Student: The target is a DUF2835 domain-containing protein from a Gammaproteobacteria bacterium.

Target sequence: MANKTYIFALDIDAEAYRRLYAGQVKDVLARATNGQNVRFPASALRCFVSHDGVQGVFEIEVSDDNRLLELRRKNHL

Starting minibinder: DNPFLSPEYVLRFYENLLKKGFSEKEADSLVNALFAARKIVKKMGLKDPEKIRKALNKEFKKFVKKVKISPKKKKLAKKILKSN

Co-folded model of the target and the binder:
Amino acid sequence: MANKTYIFALDIDAEAYRRLYAGQVKDVLARATNGQNVRFPASALRCFVSHDGVQGVFEIEVSDDNRLLELRRKNHL
Amino acid sequence: DNPFLSPEYVLRFYENLLKKGFSEKEADSLVNALFAARKIVKKMGLKDPEKIRKALNKEFKKFVKKVKISPKKKKLAKKILKSN
Repeated sequence: MANKTYIFALDIDAEAYRRLYAGQVKDVLARATNGQNVRFPASALRCFVSHDGVQGVFEIEVSDDNRLLELRRKNHL
Repeated sequence: DNPFLSPEYVLRFYENLLKKGFSEKEADSLVNALFAARKIVKKMGLKDPEKIRKALNKEFKKFVKKVKISPKKKKLAKKILKSN
């Protein structure tokens, strides 16, 4: 019944992010610490995008039925 | 691609820092240093994984100097990356 959290790293350069955002599915797939893949919409990364793309260690919180609740960057610049 | 430049390599480093007693804030700062080092190494255009690993450790040493942690923890962080 509890919400689930997963920690993963991303290193998406600016060109790759633009292609991902323009793609039909528009989802990001990342490998988390528990070895599971997490999938979430690329739009969730919008507030983390810089001119270099998206890099960092992130934590995603999902409901018990896998709805995205929150995405946080853990490493602050 | 190259295992030393994968996101999973960064994540393993983060996990190993926490296991060795670094706080989340300290680990965040060291991950920032690792991302900075990766940026420089990627521009070198190296193909050999061992050359990439060596260059990554060399560049990480430079960026870790700027991290606000004790000299003892800087030494440990470099050791953890070397064996990562």

Every structure and binding effect here is computed rather than measured.

The binder's Lys39, in helix 2, forms a salt bridge with the target's Asp52. Is Lys39→Asn a neutral change as far as binding goes?

Tutor: No, it's predicted to be detrimental, so the starting design remains the running best. Asn39 hydrogen-bonds to the target's Gln55 instead, apparently a poor trade for a long, positively charged side chain.

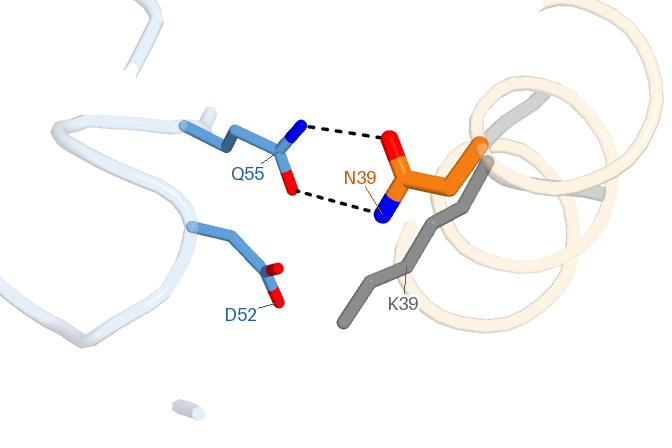
Lys39→Asn near the target's Asp52 and Gln55, with the old side chain gray, the new one orange and target residues blue. Each close-up shows one of several predicted models, with close polar atoms joined by dashes; the text follows the consensus of the predictions, so the two can differ.

Student: The binder's Tyr14, in helix 1, rests against the target's Val57. How does the Tyr14→Glu mutant stack up against the running best?

Tutor: Roughly level in the predictions, so it isn't kept. Glu14 forms a salt bridge with the target's Lys74 while nearby contacts shift. The charge pair may offset the lost packing.

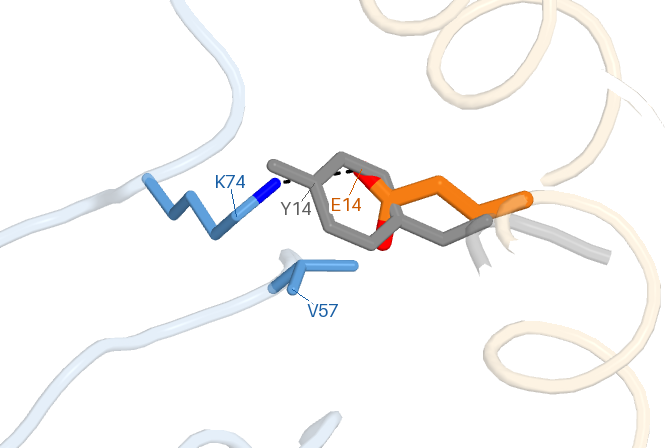
Tyr14→Glu with the target's Val57 and Lys74.

Student: The binder's Asn32, in helix 2, hydrogen-bonds to Asn75 in the target's C-terminal loop. How would Asn32→Ile change the interaction?

Tutor: It would be expected to weaken it greatly, so Asn32 stays. The mutant can't be placed reliably on the target, leaving no contacts to interpret. Isoleucine's inability to make side-chain hydrogen bonds is a plausible cause.

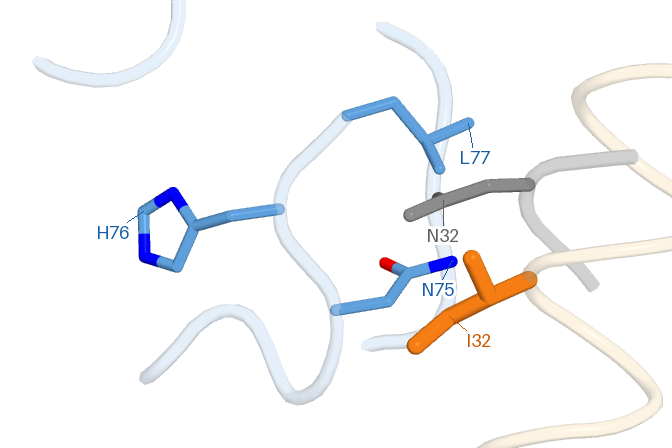
Asn32→Ile with the target's Asn75, His76 and Leu77.

Student: The binder's Leu11, in helix 1, touches the target's Ile7, Phe8, Ala32 and Thr33. Does Leu11→Ala leave binding intact?

Tutor: Yes, and predicted binding improves greatly, making this the running best. Ala11 sits against the target's strand residues Phe8 and Ala9. The binder's Glu15 gains a hydrogen bond to target Thr33, and its Asp28 gains one to the backbone of target His76, although its Lys39 loses the salt bridge. A smaller side chain probably lets the helix settle more snugly.

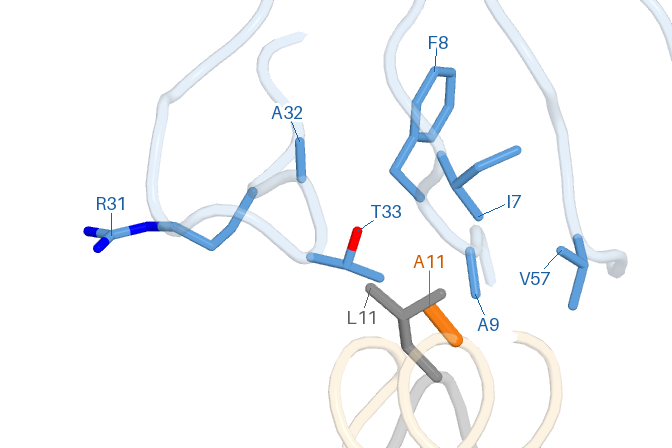
Leu11→Ala with target residues including Ile7, Phe8, Ala9 and Thr33.

Student: The binder's Lys39 now only grazes the target's Asp52. Which better describes the Lys39→His mutant: a stronger binder than the running best, or a weaker one?

Tutor: A weaker one, as modelled, so Lys39 stays. His39 finds no lasting target contact. Lysine's charge may attract the target's Asp52 even without a steady salt bridge.

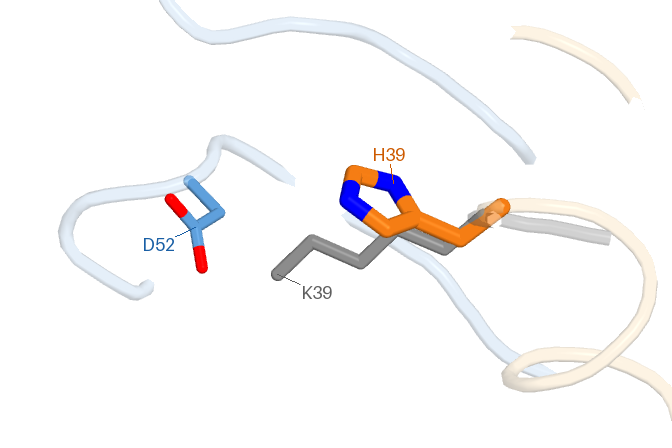
Lys39→His with the target's Asp52.

Student: The binder's Ala11 touches the target's Phe8 and Ala9, while its Asp28, in helix 2, touches target Asn75 and hydrogen-bonds to target His76. Is the Ala11→Leu/Asp28→Glu mutant a stronger binder than the running best?

Tutor: No, it's predicted to be much weaker and is dropped. Leu11 meets the target's Ile7, Phe8 and Thr33, and the binder's Glu15 loses its hydrogen bond. Glu28 lies against the target's Lys74 and Asn75 without bonding to His76. Leucine is a likely culprit given the earlier comparison, but glutamate's share is unknown.

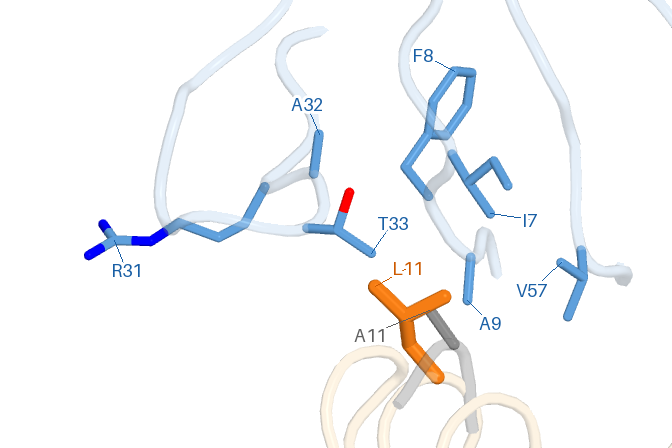
Ala11→Leu with target residues including Ile7, Phe8, Ala9 and Thr33.

Student: The binder's Glu8, in helix 1, leans on the target's Arg31. Is Glu8→Leu neutral for binding?

Tutor: No, it's computed to be beneficial and joins the running best. Leu8 touches both Arg31 and Thr33 of the target, so a little extra packing may help in this setting.

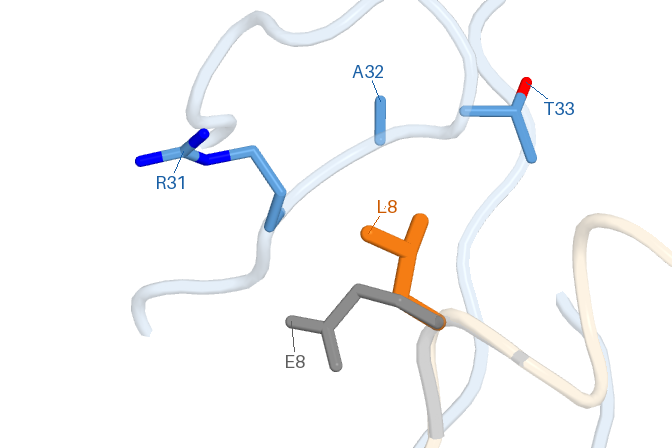
Glu8→Leu with the target's Arg31, Ala32 and Thr33.

Student: The binder's Phe35, in helix 2, lies over the target's Gln55 and Gly56. How does Phe35→Glu stack up against the running best?

Tutor: Far behind on predicted binding, so Phe35 stays. Glu35 hydrogen-bonds to the target's Asn75, but the binder's Val31 loses touch with target Val57. Glycine leaves a strand's backbone exposed, and a flat ring probably covers it better than a charged group does.

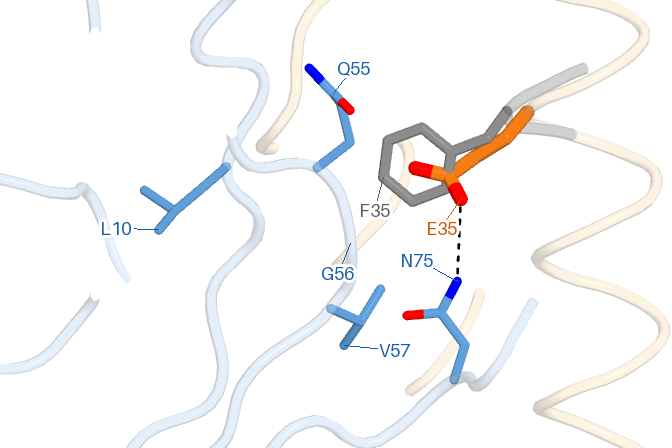
Phe35→Glu with target residues including Gln55, Gly56, Val57 and Asn75.

Student: The binder's Leu8 touches the target's Arg31 and Thr33, and its Ala11 touches target Phe8. How would Leu8→Ile/Ala11→Ile change the interaction?

Tutor: It would weaken it sharply, by prediction, and neither edit is kept. Ile8 retains only target Arg31, while Ile11 reaches the target's Ile7, Phe8, Thr33 and Val57. Both hydrogen bonds that arrived with Ala11 disappear. Bulk at position 11 may prop the helix away, though the edits aren't separated.

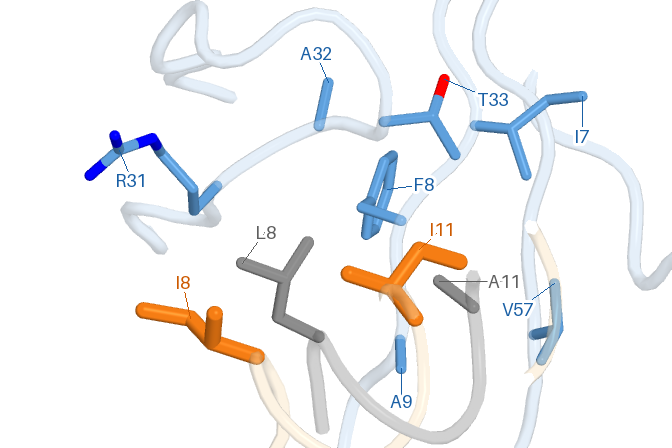
Leu8→Ile/Ala11→Ile with target residues including Ile7, Phe8, Arg31, Thr33 and Val57.

Student: The binder's Glu15 touches target Ile7 and hydrogen-bonds to target Thr33. Its Asn32 hydrogen-bonds to the target's Asn75 and His76 backbone and touches Leu77 beside them. Does Glu15→Asn/Asn32→Gly leave binding intact?

Tutor: No, it severely impairs modelled binding and is discarded. Asn15 only brushes the old partners, and Gly32 has no stable contact. Losing hydrogen bonds from both helices probably explains it, with neither edit singled out.

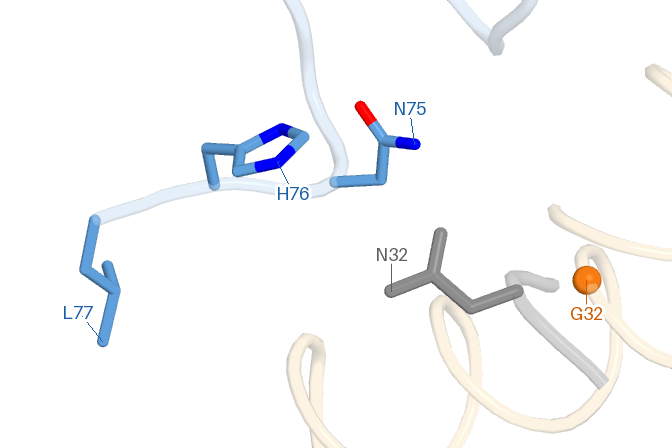
Asn32→Gly with the target's Asn75, His76 and Leu77.

Student: The binder's Asp28 touches target Asn75 and hydrogen-bonds to the backbone and side chain of target His76. Its Lys39 is again paired with target Asp52. Is Asp28→His/Lys39→Asn a stronger binder than the running best?

Tutor: No, it's predicted to be far weaker and isn't kept. His28 lies along the target's Lys74 to His76, bonding to the Lys74 backbone instead, and Asn39 bonds to target Gln55. Lys39→Asn was unfavorable alone, and the bulkier histidine may add to the cost.

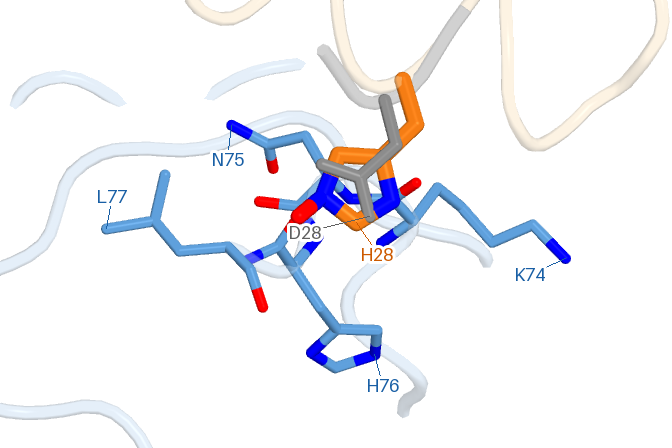
Asp28→His with the target's Lys74, Asn75, His76 and Leu77.

Student: The binder's Asp1 sits in a loop with no regular target contact, and its Asp28 holds target Asn75 and His76 as before. Is Asp1→Ser/Asp28→Ser a neutral change?

Tutor: No, it's predicted to be beneficial, and both edits enter the running best. Ser1 has no steady partner either. Ser28 still touches target Asn75 and bonds to the His76 backbone, but loses the side-chain bond. These contacts don't explain the gain, and neither edit can be credited alone.

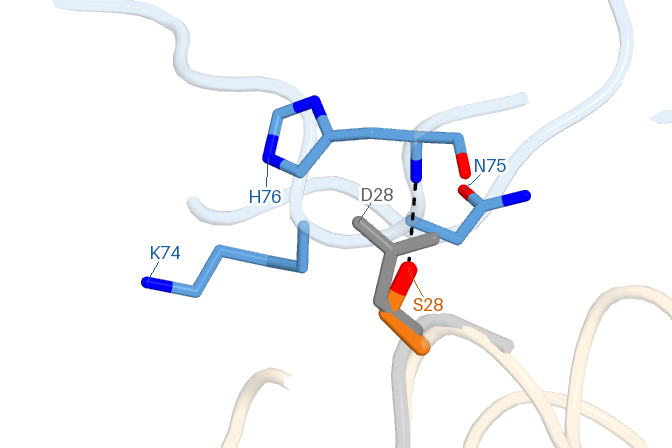
Asp28→Ser with the target's Lys74, Asn75 and His76.

Student: The binder's Val10, in helix 1, just skims the target's Ala9 and Val57. How does Val10→Arg compare with the running best?

Tutor: It falls behind in the predictions, so Val10 stays. Arg10 forms a salt bridge with the target's Asp11, but the binder's Lys42 loses its own. The two may be competing for one partner.

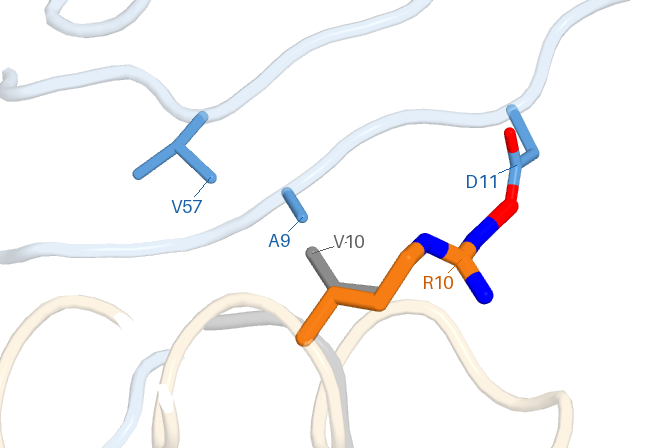
Val10→Arg with the target's Ala9, Asp11 and Val57.

Student: The binder's Glu24, in helix 2, makes a salt bridge with the target's Lys74. How would Glu24→Tyr change the interaction?

Tutor: It likely wouldn't, according to the predictions, and Glu24 stays. Tyr24 makes no persistent contact, which suggests the bridge contributes little, as is common for charge pairs exposed to water.

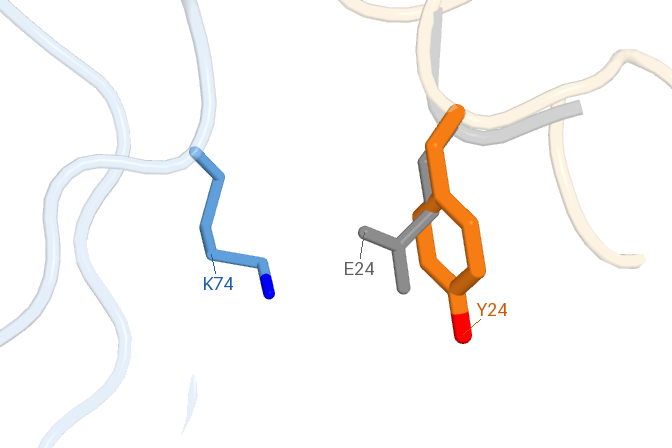
Glu24→Tyr with the target's Lys74.

Student: The binder's Leu8 still rests on the target's Arg31 and Thr33. Does Leu8→Asn leave binding intact?

Tutor: Yes, computed binding is essentially untouched, and the running best stands. Asn8 has only faint contact with that patch, but the binder's Pro7 now meets target Leu10, and its Ala11 meets target Ala9, perhaps compensating.

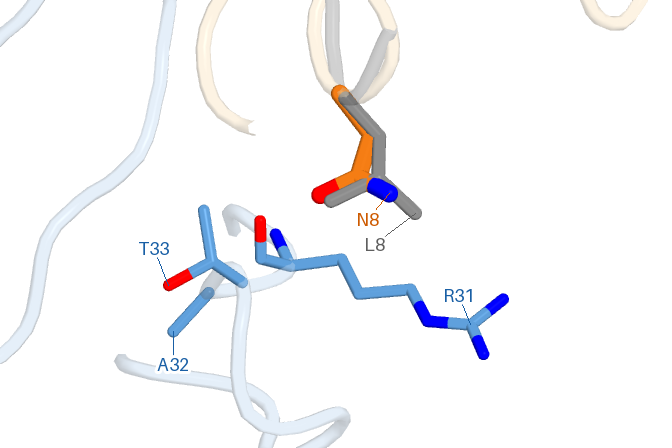
Leu8→Asn with the target's Arg31, Ala32 and Thr33.

Student: The binder's Phe35 covers the target's Gln55 and Gly56. Is the Phe35→Lys mutant better described as stronger or weaker than the running best?

Tutor: Much weaker, as modelled, so Phe35 stays. Lys35 hardly reaches the target's Gln55 and Leu77. With either charge faring badly here, losing the ring's packing is the likely cause.

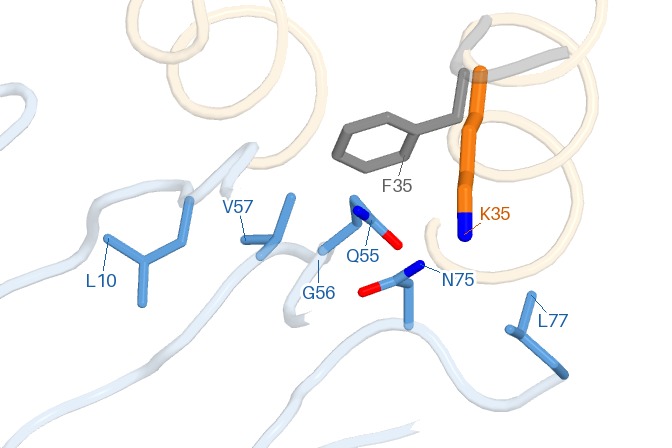
Phe35→Lys with target residues including Gln55, Gly56 and Leu77.

Student: The binder's Leu8 touches the target's Arg31 and Thr33, while its Asn16, also in helix 1, has no steady partner. Is Leu8→Glu/Asn16→Lys a stronger binder than the running best?

Tutor: No, it's predicted to be about equivalent and isn't kept. Glu8 touches only target Arg31, Lys16 makes no lasting contact, and the binder's Glu15 slips off target Ile7. The contacts don't explain why undoing a helpful edit costs so little. Lys16 might compensate, or leucine might matter less in this background.

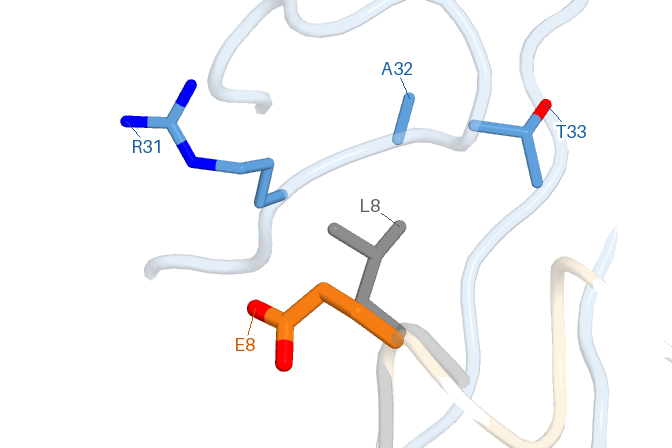
Leu8→Glu with the target's Arg31, Ala32 and Thr33.

Student: Which design comes out best overall?

Tutor: The one carrying Asp1→Ser/Glu8→Leu/Leu11→Ala/Asp28→Ser. It's predicted to bind far better than the start, with a confidently modelled interface.

Final sequence: SNPFLSPLYVARFYENLLKKGFSEKEASSLVNALFAARKIVKKMGLKDPEKIRKALNKEFKKFVKKVKISPKKKKLAKKILKSN

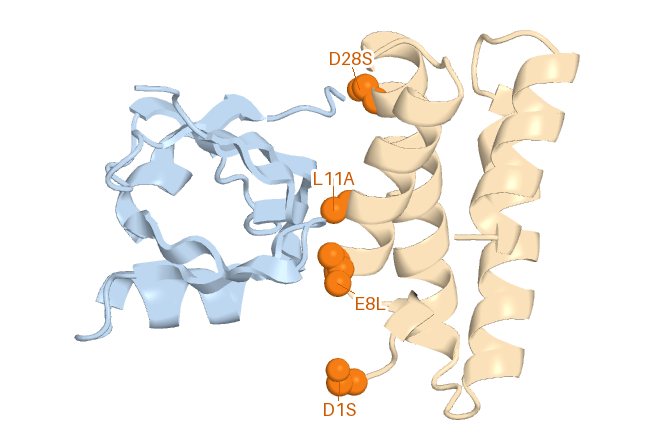
The final complex, with the target pale blue, the binder pale orange and side chains that differ from the start as orange spheres.

Student: So what does this target want from a binder?

Tutor: The predictions favor two helices fitted closely against its strands and C-terminal loop. On helix 1, that means a small residue at position 11: alanine against target Phe8, with the binder's Glu15 bonding to target Thr33. On helix 2, they favor an aromatic ring at 35 over the target's Gln55 and Gly56, a hydrogen-bonding asparagine at 32 for its Asn75 and His76, and lysine at 39 near its Asp52.

Serine at binder position 28 suits the target's His76 backbone, though the evidence comes from a paired edit. Leucine at binder position 8 can help, but that site tolerates change, as do 14 and 24.

The predictions argue against bulk at binder position 11, charge at 35, losing the polar side chain at 32 and, less certainly, larger residues at 28. They also disfavor arginine at 10, which reaches for the target's Asp11 when the binder's Arg38 and Lys42 already pair with it.